The binder covers a mostly helical surface of phosphoribosyl-AMP cyclohydrolase from Bacillota. One target helix presents a strip of nonpolar side chains, with an arginine at one end and a glutamate at the other. Residues near the target's N-terminus and a tryptophan on a nearby strand complete the site.

Target sequence: MRAAVIDVQTLKFDEKGLIPAIVQDAETGKVLTLAYMNRQSLAISLEKGLTCFWSRSRQELWLKGKTSGNYQHIVELRADCDRDALLIRVRKEGPACHLGTDSCFDGAVFFVREER

Starting binder, a 79-residue miniprotein: SKEEREERELKRLIKRGKKKLRKLLKDGKSLREALEELKREFPNKRQFLAILVDFVEEEKLSMEEADEMFDTAMSVMRQ

A model of the two together, with the target as the first chain:
């Protein structure tokens, strides 16, 4: 991988020190989950090449796959135009969702536009 | 194995880096000054981050201290 690494100093963390991260399957393009990072979990992610999140509910670092083996290997990390959100493309080992689905967005559908 | 050798080398590098960082801070350097000097000795960004990740964990820095550490580190890595 030779894409330019973003200048992480330009990222805008919110008042709680968090930035949202959309995780996308690099192979299929499928959106897998939305999670949050603080500066520490981002640093861990860049150092290990694996997604590490900050769990807001548990108030702790969460290295994805450490317990389950379902690691997410970072292929690319991008910021949105305002630098206040991340898009992380990954190669995953196994399901991305704690419910066992490929994506956290596989389960609930509230609206689908039908075509005739 | 090659992977085992590389892991041992990384652990040794992290130990050296943490020792240098402790000395710089004990000598009264500001965090930025200390990280700039550390970056000069360990210019590889992943190795530099590996030292800091391990330091924060071992020293049990608070969330605020860790946030300041990595904010400064990201600024230093820009150079």
């Amino acid at each position: 991988m030779r894409a330019a690494v973003i200048d992480v100093q330009t990222l805008k963390f919110d008042e709680k020190g968090l930035i949202p991260a959309i995780v996308q399957d690099a192979e299929t393009g499928k959106v897998l989950t939305l999670a949050y990072m603080n500066r520490q979990s981002l640093a861990i992610s860049l150092e290990k090449g694996l997604t590490c999140f900050w769990s807001r509910s548990r108030q702790e670092l969460w290295l994805k796959g450490k317990t389950s083996g379902n690691y997410q290997h970072i292929v690319e990390l991008r910021a949105d135009c305002d630098r206040d959100a991340l898009l992380i493309r990954v190669r995953k080992e196994g399901p991305a969702c704690h419910l066992g689905t490929d994506s956290c967005f596989d389960g609930a559908v509230f609206f689908v536009r039908e075509e005739r | 194995s090659k992977e085992e050798r590389e892991e041992r080398e990384l652990k040794r590098l992290i130990k050296r880096g943490k020792k240098k960082l402790r000395k710089l801070l004990k000598d009264g350097k500001s965090l930025r000054e200390a990280l700039e000097e550390l970056k000069r000795e360990f210019p590889n960004k992943r190795q530099f981050l590996a030292i800091l990740v391990d330091f924060v964990e071992e020293e049990k820095l608070s969330m605020e201290e860790a946030d300041e550490m990595f904010d400064t580190a990201m600024s230093v890595m820009r150079q």

The binder's third helix meets target Ile44 and Glu47, while its fourth runs from target Trp54 past Arg39 to Val8 and Gln9. All structures and outcomes described here are computed predictions about the interface, not measurements. Each mutant is built on the running best, initially the starting binder, and compared with it.

The first mutant has asparagine in place of Asp67, a fourth-helix residue that forms a salt bridge with target Arg39. The substitution is predicted to destabilize the complex and is not kept. No reliable binding arrangement emerges, so the new contacts are unknown. Asparagine is about the size of aspartate but neutral, which suggests that the negative charge matters here.

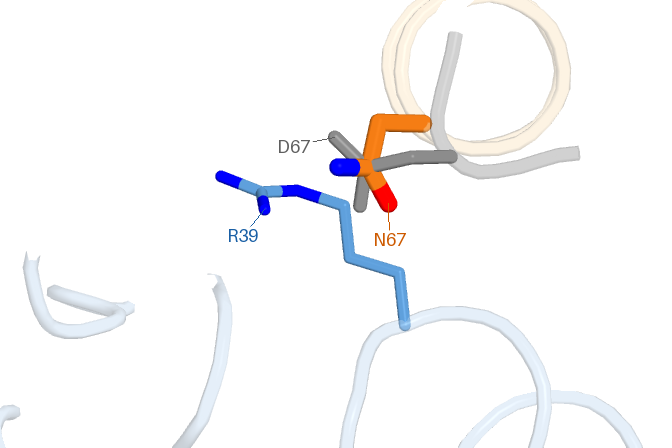
Asparagine in place of Asp67 beside target Arg39, with the old side chain gray, the new one orange and the target blue. Here and below, any dashes link polar atoms that lie close in one sampled model; only those that persist from model to model count as bonds in the text.

Histidine goes in place of Phe70, which lies on the fourth helix against target Arg39, Gln40 and Ala43. This mutant is a poorer predicted binder, and Phe70 stays. Its placement on the target is uncertain, but a smaller, more polar ring probably covers Ala43 and the neighbouring side-chain carbons less well.

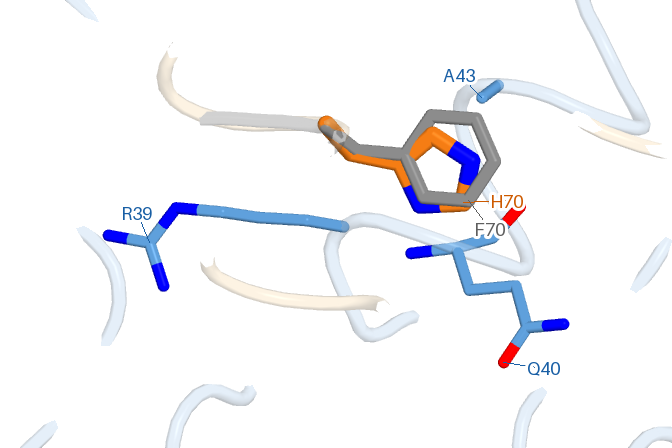
Histidine in place of Phe70, overlaid on the earlier design's pose, with target Arg39, Gln40 and Ala43.

On the third helix, Val53 rests against target Ile44. With isoleucine in place of Val53, the modelled interaction gets stronger, and this mutant becomes the running best. Ile53 still meets Ile44 and also reaches target Glu47. Its extra carbon likely fills spare room while preserving the branched, nonpolar character of valine.

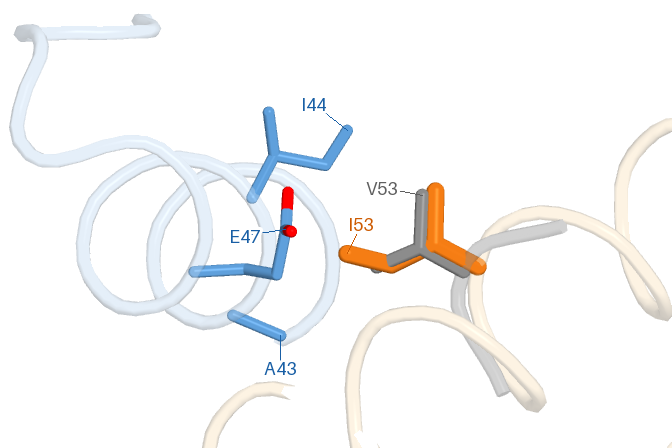
Isoleucine in place of Val53, with target Ala43, Ile44 and Glu47.

The next mutant carries serine in place of Asp71, the fourth helix's other salt-bridge partner for target Arg39. Predicted binding is about unchanged, and the running best stays as it is. Ser71 only grazes the arginine, so this salt bridge appears more dispensable than the one from binder Asp67.

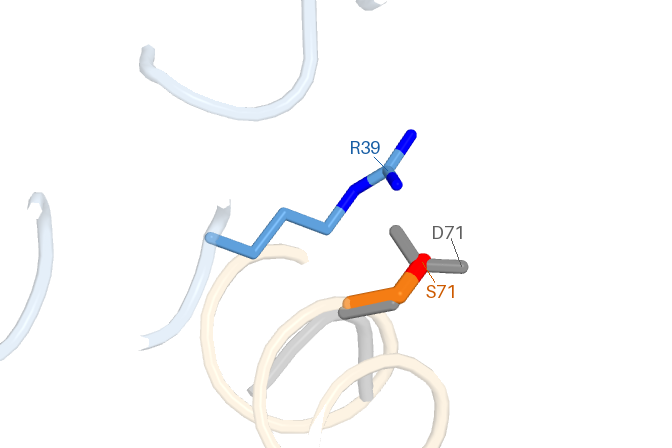
Serine in place of Asp71, next to target Arg39.

Ala50, on the third helix, sits against target Glu47. Glutamine in place of Ala50 is predicted to be very harmful and is dropped. The binder cannot be placed with confidence. A plausible reason is that the helices approach too closely here to admit a long side chain.

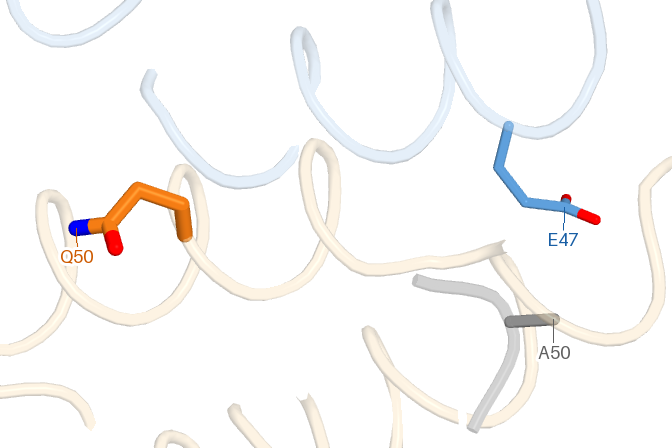
Glutamine in place of Ala50, superimposed on the earlier design's pose, with target Glu47.

Another mutant has aspartate in place of Met74, which extends from the fourth helix to target Val8, Arg39 and Leu42. It is predicted to bind far worse, so methionine remains. There is no dependable model of its contacts, but pushing a short, charged group between valine and leucine would probably cost it the water that stabilizes it.

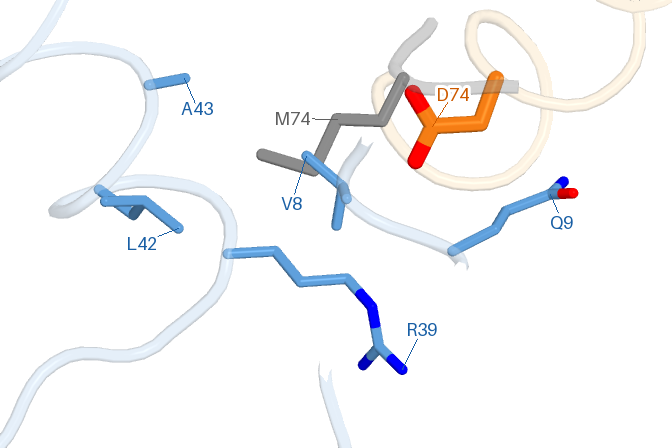
Aspartate in place of Met74, among target Val8, Gln9, Arg39, Leu42 and Ala43.

Near the end of the fourth helix, Arg78 makes a salt bridge with target Asp7 and a hydrogen bond with target Gln9. Alanine in place of Arg78 is predicted to stabilize the complex and is carried forward. Ala78 merely brushes those residues, so the contacts do not explain the gain. Exposed polar pairs may repay little of the cost of immobilizing arginine, and alanine suits a helix well.

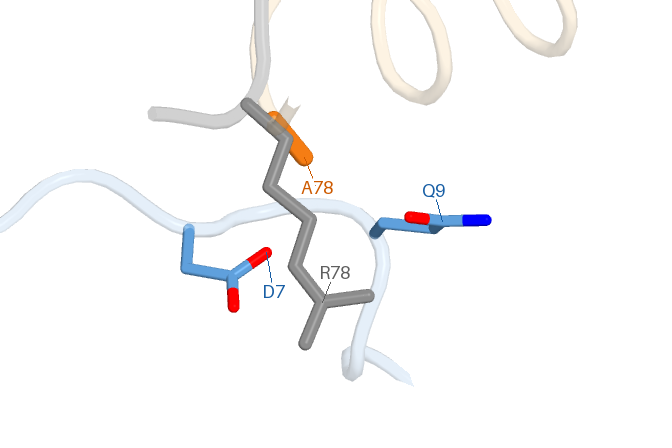
Alanine in place of Arg78, with target Asp7 and Gln9.

Two substitutions come together next: alanine in place of Asp71, which pairs with target Arg39, and phenylalanine in place of Met74, which touches target Val8, Arg39 and Leu42. The modelled interaction gets much stronger, and both enter the running best. Ala71 lies against Arg39 without the salt bridge. Phe74 keeps methionine's partners and adds target Gln9 and Ala43, while binder Lys45 now meets target Val5. The ring plausibly fills the nonpolar patch more completely, although neither substitution is tested alone and the gain belongs to the pair.

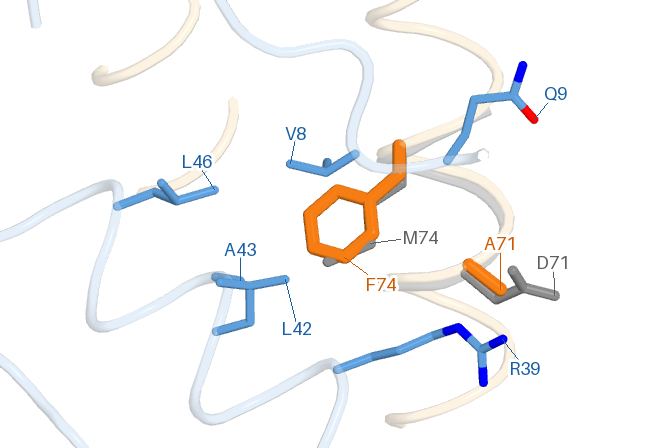
Phenylalanine in place of Met74 and alanine in place of Asp71, with target Val8, Gln9, Arg39, Leu42, Ala43 and Leu46.

A third-helix mutant combines tryptophan in place of Lys45, which touches target Val5, with aspartate in place of Ile53, which touches target Ile44 and Glu47. The result is a far poorer predicted binder, and neither substitution is kept. Trp45 lies on target Leu46, and Asp53 retains Ile44 but brings its negative charge close to Glu47. That glutamate gains a contact with binder Arg46 and loses the one with Ala50. Charge repulsion is a likely contributor, though the tryptophan's share cannot be separated.

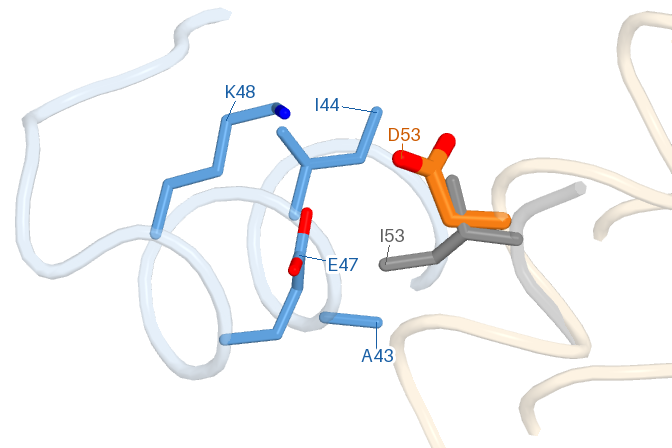
Aspartate in place of Ile53, with target Ala43, Ile44, Glu47 and Lys48.

Tyrosine in place of Lys45, the neighbour of target Val5, is then tried as a single substitution. It is predicted to be helpful and joins the running best. Tyr45 rests on target Leu46, and binder Leu49 gains a contact with target Ala43. An aromatic face probably covers the leucine well, extending the nonpolar interface.

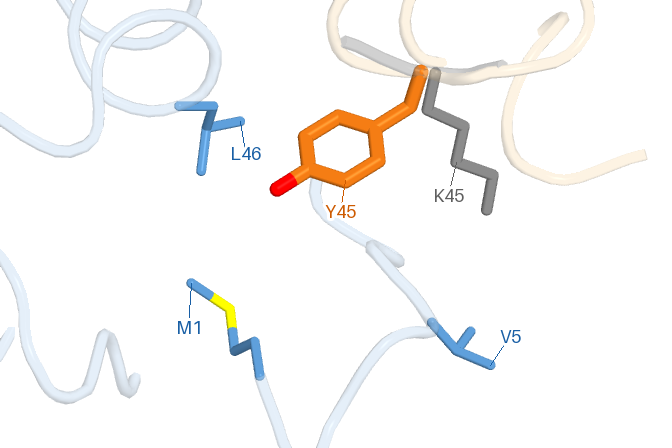
Tyrosine in place of Lys45, with target Met1, Val5 and Leu46.

Back on the fourth helix, methionine goes in place of Phe70, whose ring spans target Arg39, Gln40 and Ala43. The modelled interaction gets weaker, and phenylalanine is retained. Met70 reaches Arg39 and Ala43 but loses Gln40. Together with the histidine mutant, this suggests that the position needs both breadth and a nonpolar surface.

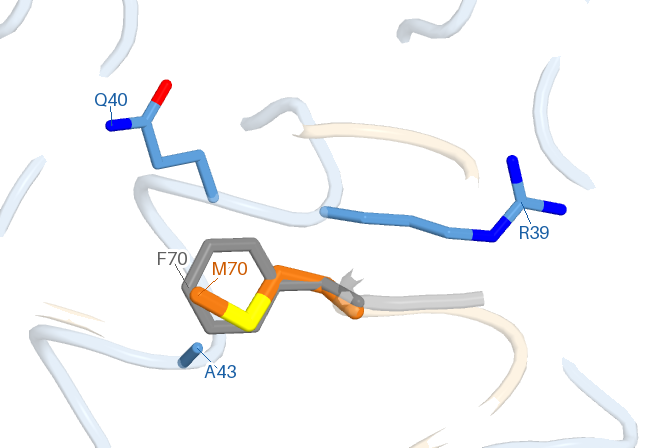
Methionine in place of Phe70, with target Arg39, Gln40 and Ala43.

Leu49, on the third helix, now contacts target Ala43, Leu46 and Glu47. Isoleucine in place of Leu49 is predicted to destabilize the complex greatly and is discarded. The predicted arrangement is too uncertain to give contacts. Because the two residues are isomers, shape is the likely issue: isoleucine branches nearer the backbone and may not fit the same space.

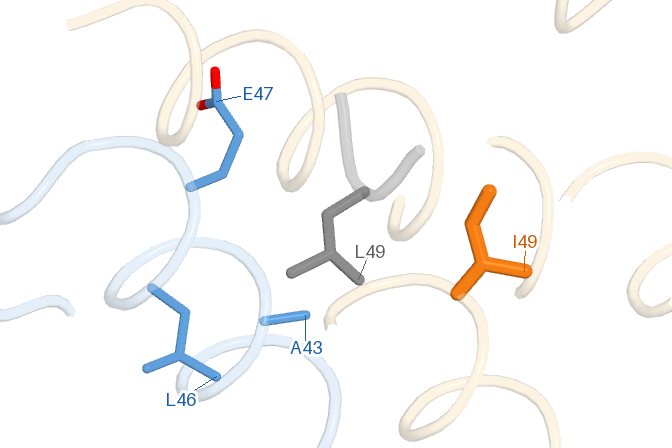
Isoleucine in place of Leu49, overlaid on the earlier design's pose, with target Ala43, Leu46 and Glu47.

The following mutant has tryptophan in place of Phe74, which nestles among target Val8, Gln9, Arg39, Leu42 and Ala43. It is predicted to bind far worse, leaving the running best unchanged. Trp74 keeps Val8, Gln9 and Ala43 but trades Arg39 and Leu42 for target Val5 and Leu46, and binder Tyr45 loses its own contact with Leu46. The larger ring seems to sit off the original patch and intrude on the tyrosine's place.

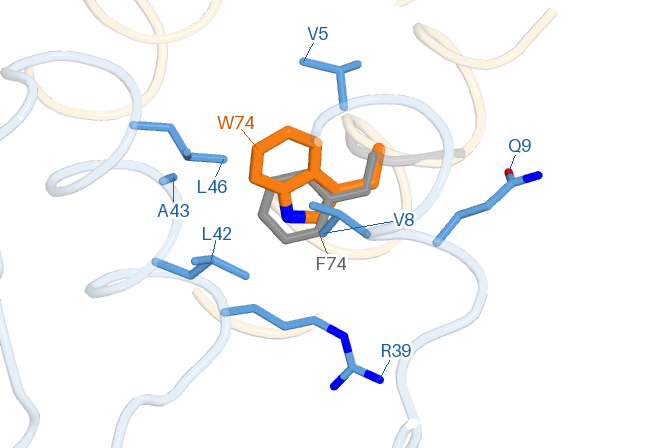
Tryptophan in place of Phe74, with target Val5, Val8, Gln9, Arg39, Leu42, Ala43 and Leu46.

Serine in place of Arg46 is paired with asparagine in place of Ile53, both on the third helix. Arg46 hydrogen-bonds to the backbone of target Glu47, and Ile53 lies against target Ile44 and Glu47. The pair is predicted to be very harmful and is not carried forward. Ser46 scarcely reaches Glu47, while Asn53 keeps Ile44 and hydrogen-bonds to Glu47 and the backbone of target Ala43. These bonds apparently fail to make up for losing the arginine's reach, the isoleucine's nonpolar bulk, or both.

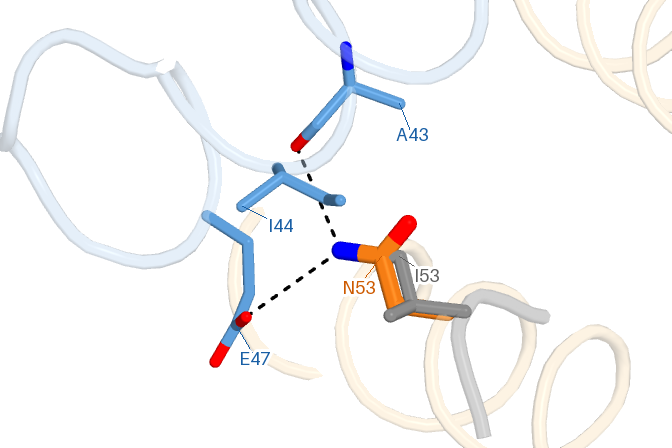
Asparagine in place of Ile53, with target Ala43, Ile44 and Glu47.

Leucine in place of Phe74 alters the side chain that links target Val8 and Gln9 to Arg39, Leu42 and Ala43. This mutant is a poorer predicted binder and is set aside. Leu74 touches only Val8, although binder Ser75 gains a hydrogen bond to Gln9. Leucine is suitably nonpolar but probably too short to span the patch.

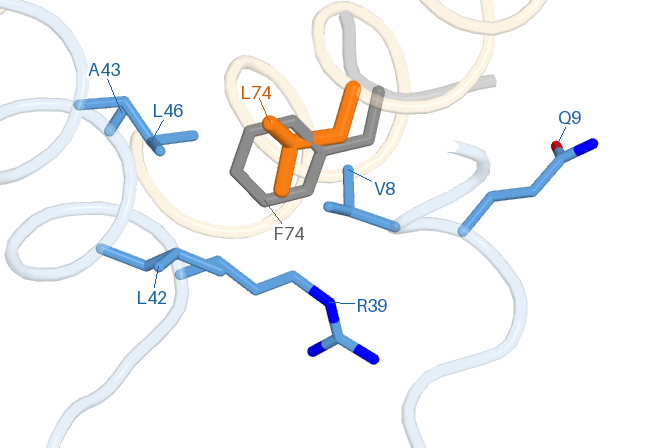
Leucine in place of Phe74, with target Val8, Gln9, Arg39, Leu42, Ala43 and Leu46.

Glutamate in place of Phe74 faces the same patch, from target Val8 across to Arg39 and Ala43. The modelled interaction gets much weaker, so Phe74 stays. Glu74 contacts Val8 and Gln9 and forms a salt bridge with Arg39, but loses Leu42 and Ala43; binder Ile53 picks up a contact with Ala43. The charge pair seems a poor exchange for nonpolar coverage, consistent with the aspartate mutant at this position.

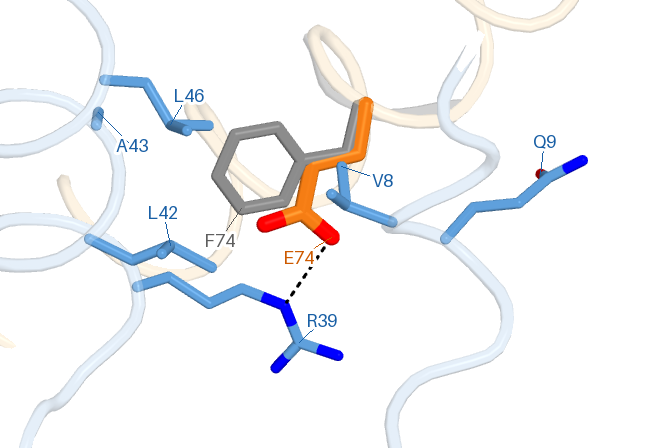
Glutamate in place of Phe74, with target Val8, Gln9, Arg39, Leu42, Ala43 and Leu46.

The best design overall has tyrosine in place of Lys45, isoleucine in place of Val53, phenylalanine in place of Met74, and alanine in place of both Asp71 and Arg78. It is predicted to bind far better than the starting binder, and its interface is modelled with confidence.

Final sequence: SKEEREERELKRLIKRGKKKLRKLLKDGKSLREALEELKREFPNYRQFLAILIDFVEEEKLSMEEADEMFATAFSVMAQ

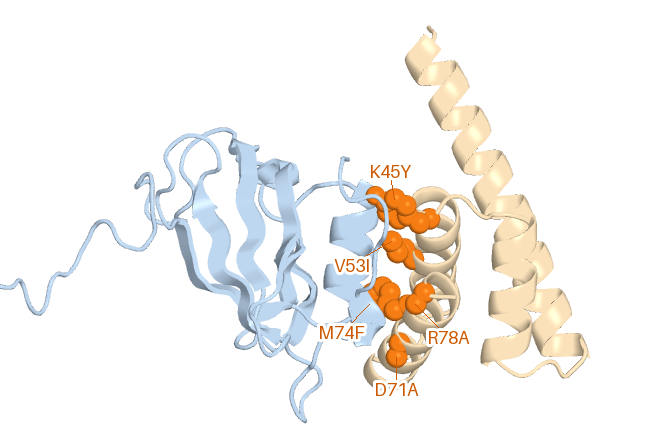
The whole final complex, with the target pale blue, the binder pale orange and the side chains that differ from the start as orange spheres.

Against this target, the predictions favor closely fitted nonpolar side chains on both binder helices. On the fourth, phenylalanine is preferred at position 70, over target Gln40 and Ala43, and at position 74, between target Val8 and Leu42. On the third, the favored set is tyrosine at 45 against target Leu46, leucine at 49, a small alanine at 50 and isoleucine at 53 against target Ile44. The best design also keeps Met63 on target Trp54 and Arg46 on the backbone of target Glu47, though the former is never varied and the latter never alone.

The predictions favor charge more selectively. Aspartate at binder position 67 is worth keeping opposite target Arg39, whereas 71 and 78 can be small and neutral. Things to avoid are an acid or an oversized or undersized residue at 74, a small polar ring or flexible chain at 70, branching near the backbone at 49, a long side chain at 50 and, probably, polar residues at 53, even where they offer a new hydrogen bond.